# A nanobody against an HTH hxlR-type protein

The target is an HTH hxlR-type domain-containing protein from Sphingomonas.

Target sequence: MTISDDCAVTREDPLEKIEGRWTLQILLRLNAGEHRFSDLRSAIPRVSANILTDRLRTLERAGLVERRHLPPPHASHIYMLADLAAGLKPALDALSRWCAETRKAPLPARSTG

Starting nanobody, numbered sequentially rather than by an antibody scheme: QVQLVESGGGLVQAGGSLRLSCAVSGRTSSTYLVGWFRQAPGKEREFVAGIGVYSGRTYVADSAKGRFTISRDNAKNSVYLQMDSLKPEDTALYYCAARGPGRYYNYDSEEYYDYWGQGTQVTVSS

A model of the two together, with the target as the first chain:
């Protein structure tokens, strides 16, 4: 029996916690380390502030993301993967490697018109 | 840009201790993780420990857990690696590295750290 079989069968499907546009990108960024909100906006330039806020709130409620208040002079919030997300790390690592390898691949030679 | 200067390496007997320092300068506001890597002769460079610049959250490789402690001093823009109970297997060139905003990759993946120091040698004699 595999974990993925159990996920597909239950009404409390854990995959629903990571649904939504931009959610995987956020998790992949946080797998690489802590980020301020502005850092995430910069790393995912197509995401709107409203959507990013909503996704982070959802991930916090799901226990996958932790938000921490920084003391002065920063006086801002920092986001990171929560300890509960440790089970996701191997999958996020694999996706991160795939993304990195894809970005490094030489682009095909182009004929331009 | 960001510059990193390591210090504190040297020769020490097995069971001994060393404290490595990494001075971080330049556009430090664009770095959010500082890590230590090491490379023994003939081996690939491997992650040792890292610390979040803002949160102070630490990440420690299994080979170093319980023996190495990473810390920071934000007033001095410095990160420290306290290495205790040193073993001959810890002999390596130790690099400080910093990561800014980047692509999708892990804190322990050396390939995507943006800035690197020149390294400081640690030699542990038996």
């Amino acid at each position: 029996m595999t974990i993925s079989d159990d996920c597909a069968v239950t009404r409390e499907d854990p995959l629903e916690k990571i649904e939504g546009r931009w959610t995987l990108q956020i998790l992949l960024r946080l797998n690489a380390g802590e980020h301020r909100f502005s850092d995430l906006r910069s790393a995912i330039p197509r995401v709107s502030a409203n959507i990013l806020t909503d996704r982070l709130r959802t991930l916090e409620r799901a226990g996958l993301v932790e938000r921490r208040h920084l003391p002065p002079p920063h006086a801002s919030h920092i986001y990171m993967l929560a300890d509960l997300a440790a089970g996701l790390k191997p999958a996020l690592d694999a996706l991160s490697r795939w993304c990195a390898e894809t970005r490094k691949a030489p682009l095909p030679a182009r004929s331009t018109g | 840009q960001v510059q990193l200067v390591e210090s504190g390496g040297g020769l020490v007997q097995a069971g001994g201790s060393l404290r490595l320092s990494c001075a971080v300068s330049g556009r430090t506001s664009s770095t959010y993780l500082v890590g230590w890597f090491r490379q023994a002769p003939g081996k690939e460079r491997e992650f040792v420990a890292g610390i979040g610049v803002y949160s102070g959250r630490t990440y420690v490789a299994d080979s170093a857990k319980g023996r190495f402690t990473i810390s920071r001093d934000n007033a001095k823009n410095s990160v420290y690696l306290q290495m205790d109970s040193l073993k001959p297997e810890d002999t390596a060139l130790y690099y400080c590295a910093a990561r800014g905003p980047g692509r999708y990759y892990n804190y322990d993946s050396e390939e995507y750290y943006d800035y690197w120091g020149q390294g400081t040698q640690v030699t542990v004699s038996s």

All structures and binding outcomes described here are computed predictions, not measurements.

## CDR2 and CDR3 contacts

With Y54L+N106I, predicted affinity is lower than for the starting design, which remains the incumbent. In CDR2, Leu54 keeps the backbone hydrogen bond to target Glu34 and the contact with Ile78, but misses Leu70 and His74, which the tyrosine reaches. In CDR3, Ile106 trades hydrogen bonds to target Asn31 and Asp93 for contact with Ser96 and Arg97. Either exchange could be responsible.

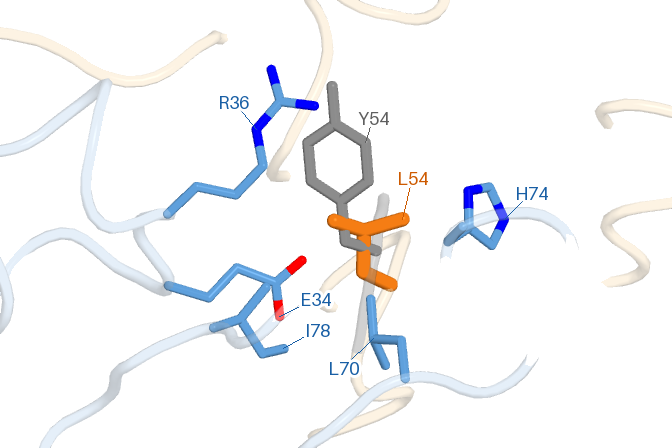
Y54L near target Glu34, Leu70, His74 and Ile78, with the old side chain gray, the new one orange and target residues blue. These views use one predicted model apiece and draw its polar contacts as dashes; a bond that most other predictions lack is treated as absent in the text.

The variant G102N+Y107R comes out far behind in the prediction. In the incumbent's CDR3, Gly102 bonds through its backbone to target Arg29, and Tyr107 rests against Lys89. The variant cannot be placed reliably on the target, so its contacts offer no explanation.

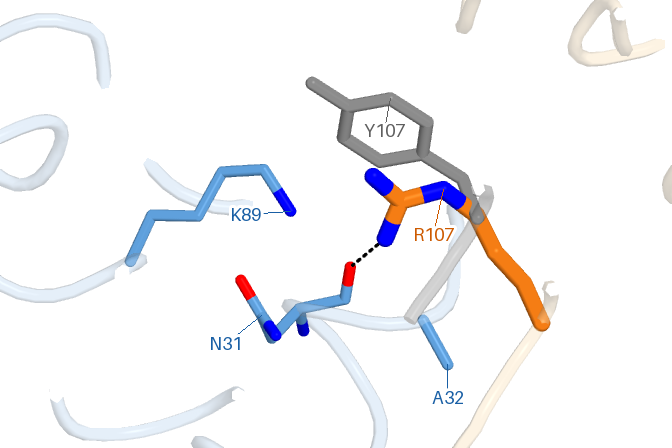
Y107R beside target Asn31, Ala32 and Lys89.

R103K+D108S, also in CDR3, is far inferior by the score, and its binding geometry is uncertain. Lysine preserves the positive charge that the nanobody's Arg103 holds near the target's own Arg103, while serine cannot form the salt bridge from Asp108 to target Lys89. Losing that ion pair is a plausible but unisolated cause.

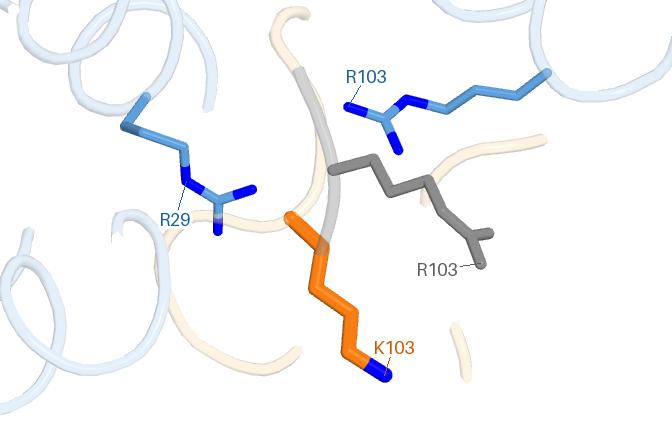
R103K near target Arg29 and Arg103, with the variant laid onto the earlier design's pose.

Predicted affinity is higher for Y32N+Y54L+Y107R, which becomes the incumbent. In CDR1, Asn32 replaces a ring contact with target His35 by a hydrogen bond to the Glu34 backbone, suiting a small amide to an exposed loop. Leu54 this time reaches target Leu70, His74 and Ile78. Arg107 bonds to the target's Asn31 backbone, despite lying near the positive Lys89. Both Y54L and Y107R have appeared in losing variants, so their partners evidently matter.

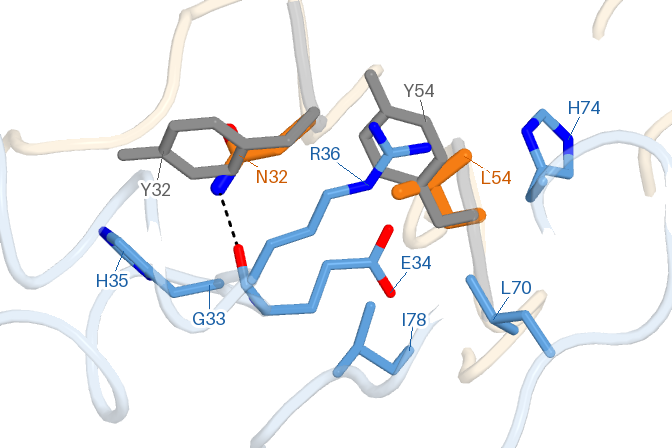
Y54L and Y32N with target Glu34, His35, Leu70, His74 and Ile78.

## The target's strands and helices

R57I+R99L falls far behind in the prediction. Arg57 of CDR2 forms a salt bridge with target Glu66, bonds to the Leu81 backbone and lies along Met80, all on strands. Isoleucine retains only the Met80 contact. Since CDR3 position 99 merely grazes target Ala32 before and after, the lost polar bonds at 57 are the likelier cause.

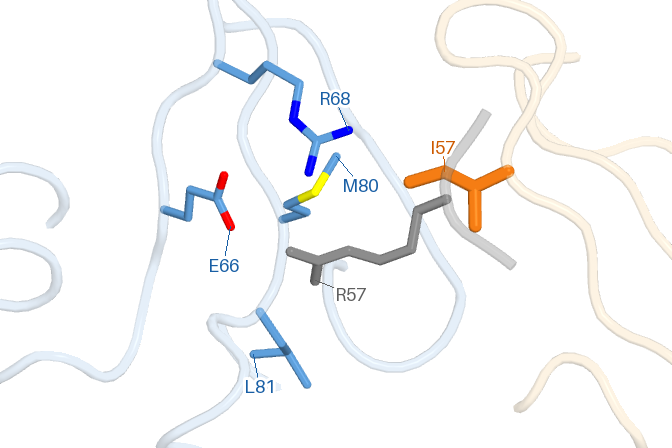
R57I among target Glu66, Arg68, Met80 and Leu81.

Y105P+N106I is superior by the score and is carried forward. Within CDR3, Tyr105 touches target Ala100, whereas Pro105 sits against Arg29 and Ala32. Ile106 lies along target Asp93, Ser96 and Arg97, a helical surface that Asn106 hardly engages in this background. The nanobody's Tyr104 also gains a backbone bond to target Ser96. Proline may shape the loop so that isoleucine fits, which would explain why N106I brings no gain in its earlier pairing.

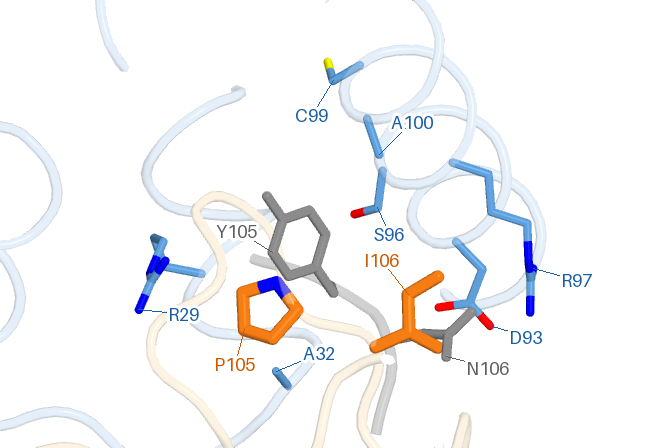
Y105P and N106I with target Arg29, Ala32, Asp93, Ser96, Arg97 and Ala100.

For L54Y+R103D+D108W, predicted affinity is much lower. The restored Tyr54 still meets target Glu34 and Ile78, and Asp103 turns a repulsion with target Arg103 into a salt bridge. However, Trp108 forfeits the salt bridge to target Lys89 for glancing contacts, and the nanobody's Tyr104 loses its hold on Ser96. An attractive new charge pair does not ensure a better interface.

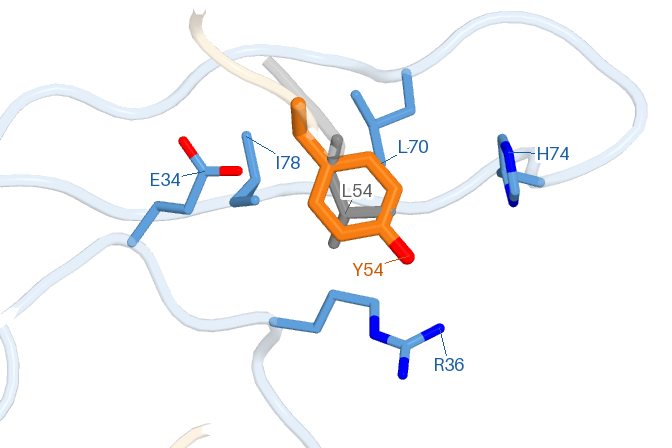
L54Y beside target Glu34, Arg36, Leu70, His74 and Ile78.

## Around target Arg29 and Glu34

L33V+G102N comes out behind in the prediction. CDR1 position 33 only brushes the target with either side chain, and Asn102 preserves glycine's backbone bond to target Arg29. The losses lie nearby, where the nanobody's Tyr104 gives up its contact with target Gln25 and its bond to Ser96. Replacing a flexible glycine may disturb CDR3, though the valine could also contribute.

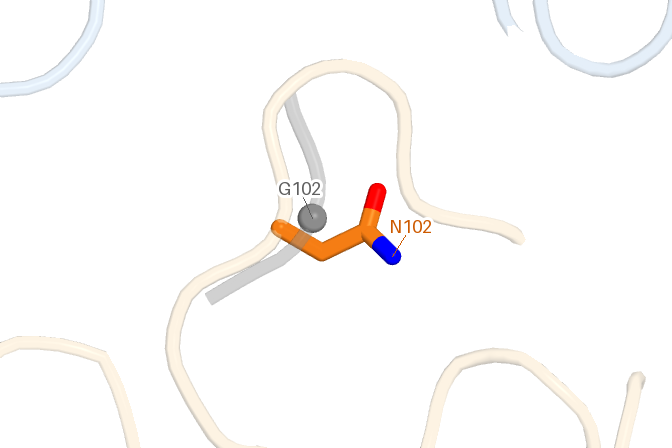
G102N, with no target residue close enough to be drawn.

By the score, G52E+L54R+Y104H is inferior. In CDR2, Arg54 gains a salt bridge to target Glu34 but approaches the positive Arg36. Glu52, where glycine scarcely makes contact, bonds to the Glu34 backbone while placing acid beside acid. In CDR3, His104 bonds to target Arg103 but abandons the tyrosine's broad contact with Gln25, Leu28, Arg29, Ser96 and Cys99. Each gain comes with a possible cost.

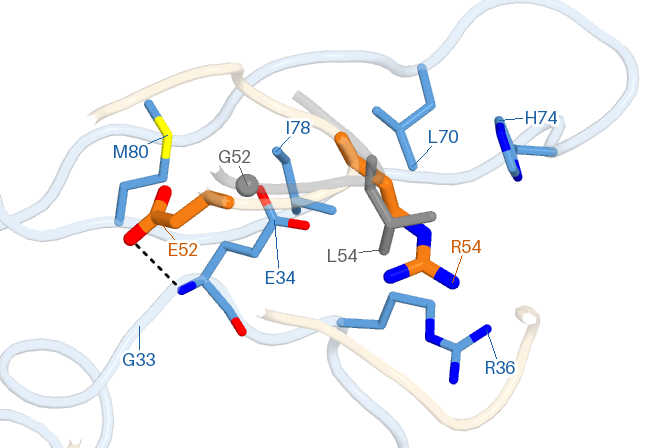
L54R and G52E around target Gly33, Glu34, Arg36, Leu70 and Ile78.

R103H+P105L has much lower predicted affinity. His103 eases the charge conflict with target Arg103 but loses the backbone bond to Arg29. Leu105 keeps only target Ala32 of proline's two partners, and the nanobody's Tyr104 parts from Gln25 and Ser96. The pattern suggests a change in CDR3 shape that outweighs any electrostatic relief.

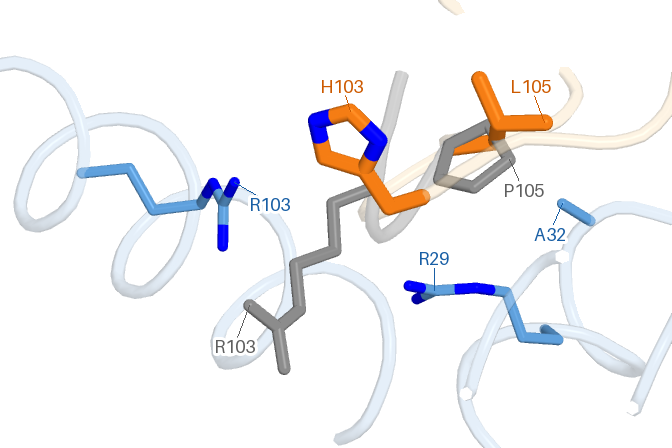
P105L and R103H near target Arg29, Ala32 and Arg103.

## CDR3 positions 104 to 107

The prediction puts Y104H+I106Y+R107Y far behind. His104 leaves target Leu28, Arg29 and Ser96 for Ala100 and Arg103. Tyr106 shifts from target Asp93 toward Ala100 and hydrogen-bonds to Arg97. Tyr107 loses arginine's bond to the target's Asn31 backbone but gains one to Lys89. The new contacts look reasonable and do not explain so large a drop.

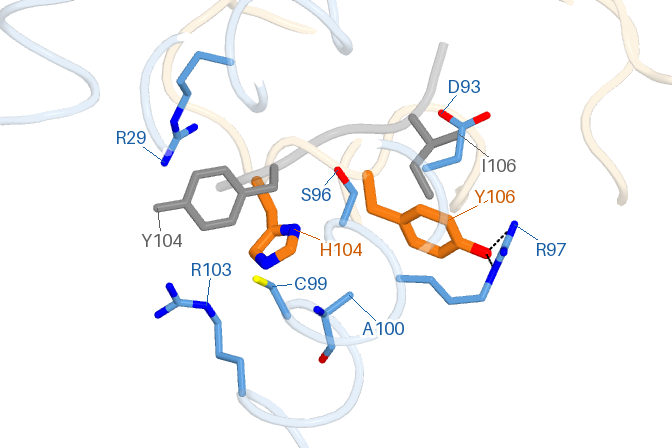
Y104H and I106Y with target Arg29, Asp93, Ser96, Arg97, Ala100 and Arg103.

P105Y+I106N+R107Y restores three starting residues and is inferior by the score. Tyr105 finds target Leu28, Arg29 and Ser96, but its neighbour Tyr104 loses Gln25, Leu28 and the Ser96 bond. Asn106 makes only faint contact where isoleucine covers the helix, and Tyr107 lacks arginine's bond to target Asn31. This is consistent with proline and isoleucine working as a pair.

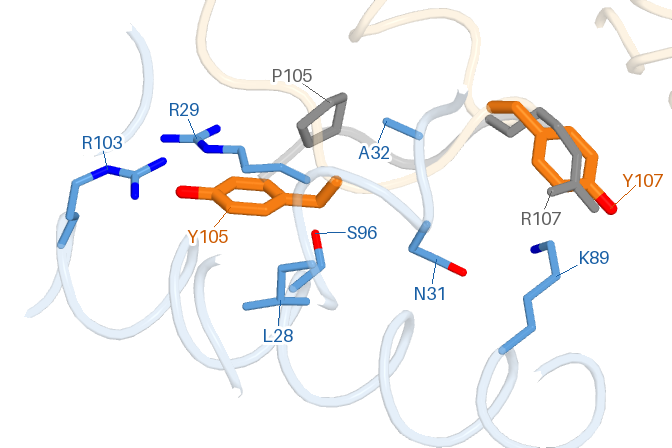
P105Y and R107Y near target Leu28, Arg29, Asn31, Ala32, Lys89 and Ser96.

Y104E+R107Y comes out ahead in the prediction and becomes the incumbent. Glu104 gives up the tyrosine's broad contacts to lie against target Ala100 and form a salt bridge with target Arg103. Tyr107 removes a positive charge from beside target Lys89 and bonds to Asp93. In CDR2, Arg57 adds a salt bridge to target Asp83, and Tyr59 bonds to the Gly33 backbone. Better charge matching is a plausible reason: histidine at 104 also reaches target Arg103, but offers no negative charge. Neither substitution is tested alone.

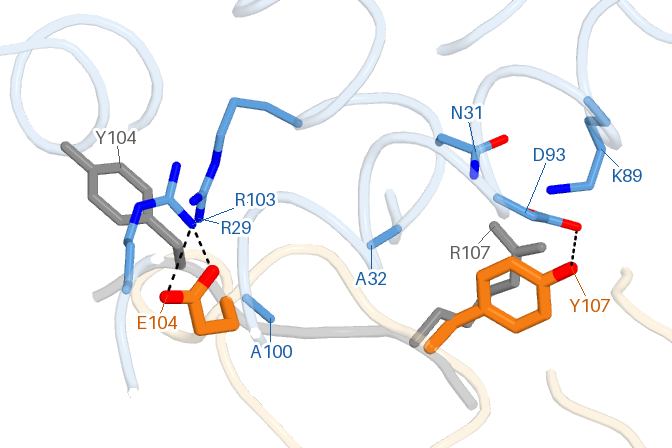
Y104E and R107Y with target Asn31, Lys89, Asp93, Ala100 and Arg103, the old binder laid onto the new pose.

## Target residues 32 to 39

With Y59G+Y112I, predicted affinity is far lower. Glycine removes the CDR2 side chain that bonds to target Gly33 and leans on Lys89. In CDR3, Ile112 meets target Ala32, whereas the tyrosine skims Ala100 and Lys104. The nanobody shifts on the target, and its Asn32 loses Glu34, suggesting that Tyr59 helps set the orientation.

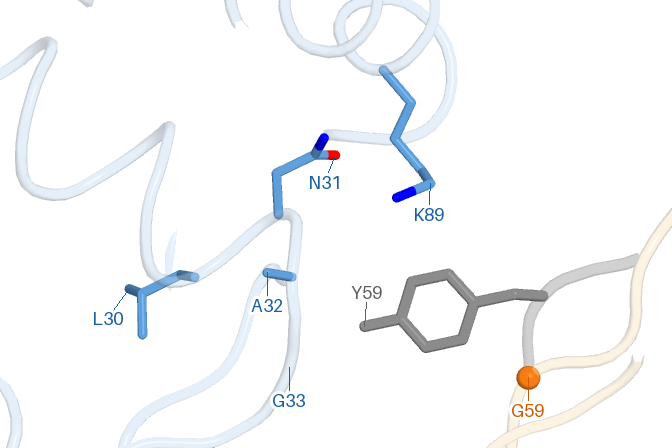
Y59G near target Asn31, Ala32, Gly33 and Lys89.

N32H+Y59A is likewise far inferior by the score. His32 preserves asparagine's bond to the target's Glu34 backbone, but Ala59 makes no lasting contact, and the nanobody's Pro101 loses its bond to target His35. Two heavy losses now share the removal of Tyr59, which implicates its ring and hydroxyl without isolating them.

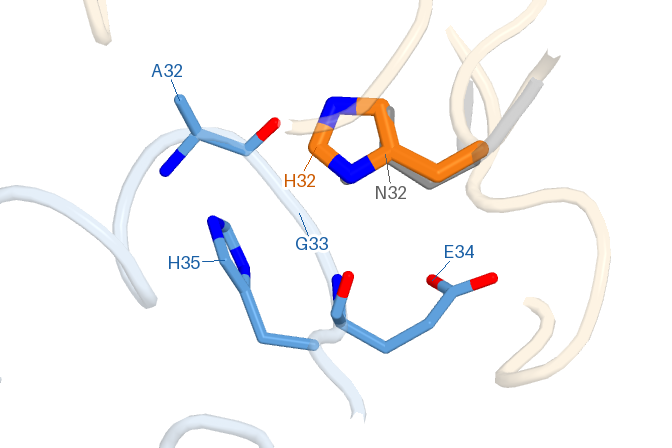
N32H beside target Ala32, Gly33, Glu34 and His35.

L33D+P101S+D108G finishes far behind in the prediction, with no dependable model of the complex. In the incumbent, Leu33 is marginal to the interface, Pro101 of CDR3 bonds through its backbone to target Arg29 and His35, and Asp108 now pairs with target Arg97. The variant removes a hydrophobic side chain, a rigid ring and an ion pair together, and any could matter.

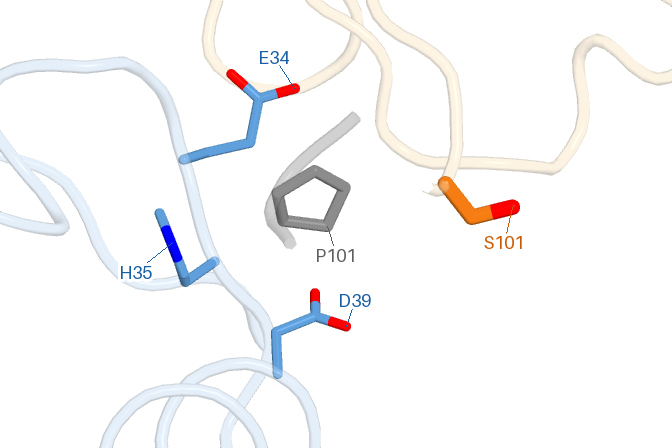
P101S near target Glu34, His35 and Asp39, with the variant laid onto the earlier design's pose.

Predicted affinity is also much lower for P101D+Y112K, again without a trustworthy binding geometry. Lys112 would add positive charge where tyrosine approaches target Lys104. Asp101 would put an acid where proline nestles against target His35 and Asp39. Repulsion is possible at both sites, but the loss of proline, shared with the previous variant, also points to loop shape.

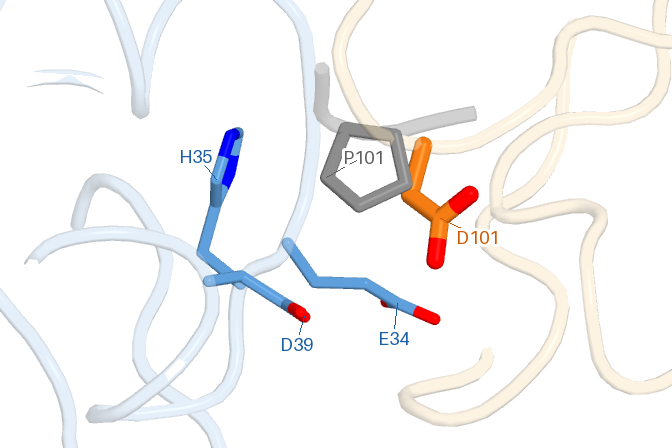
P101D beside target Glu34, His35 and Asp39.

## What the target asks of a binder

The best design carries Y32N+Y54L+Y104E+Y105P+N106I, with position 107 back to tyrosine. Its predicted affinity is far higher than that of the starting nanobody, and its interface is modelled with confidence.

Final sequence: QVQLVESGGGLVQAGGSLRLSCAVSGRTSSTNLVGWFRQAPGKEREFVAGIGVLSGRTYVADSAKGRFTISRDNAKNSVYLQMDSLKPEDTALYYCAARGPGREPIYDSEEYYDYWGQGTQVTVSS

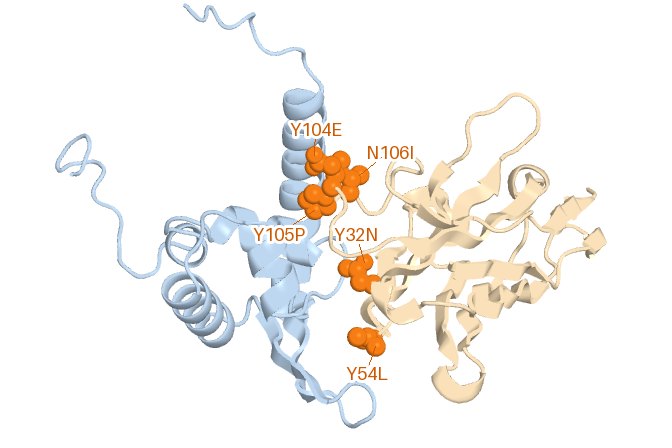
The final complex, with the target pale blue, the binder pale orange and side chains that differ from the start as orange spheres.

Around the target's Gly33 and Glu34, the predictions favor hydrogen-bond partners: the nanobody's Asn32, Ser55 and Tyr59, together with the backbone at 53 and 54. On the neighbouring strands they favor a hydrophobic side chain at 54, covering target Leu70 and Ile78, and arginine at 57, reaching target Glu66 and Asp83.

In CDR3, they favor prolines at 101 and 105 beside target Arg29, isoleucine at 106 against target Ser96 and Arg97, and tyrosine at 107 bonding to Asp93. Acids at 104, 108 and 111 complement the target's helical Arg103, Arg97 and Lys104, respectively.

The predictions discourage shrinking Tyr59, stripping the charge from Arg57 or Asp108, and replacing the nanobody's Pro101, Gly102, Arg103 or Pro105. Because every variant combines substitutions, these preferences are inferences, best applied to a loop as a whole.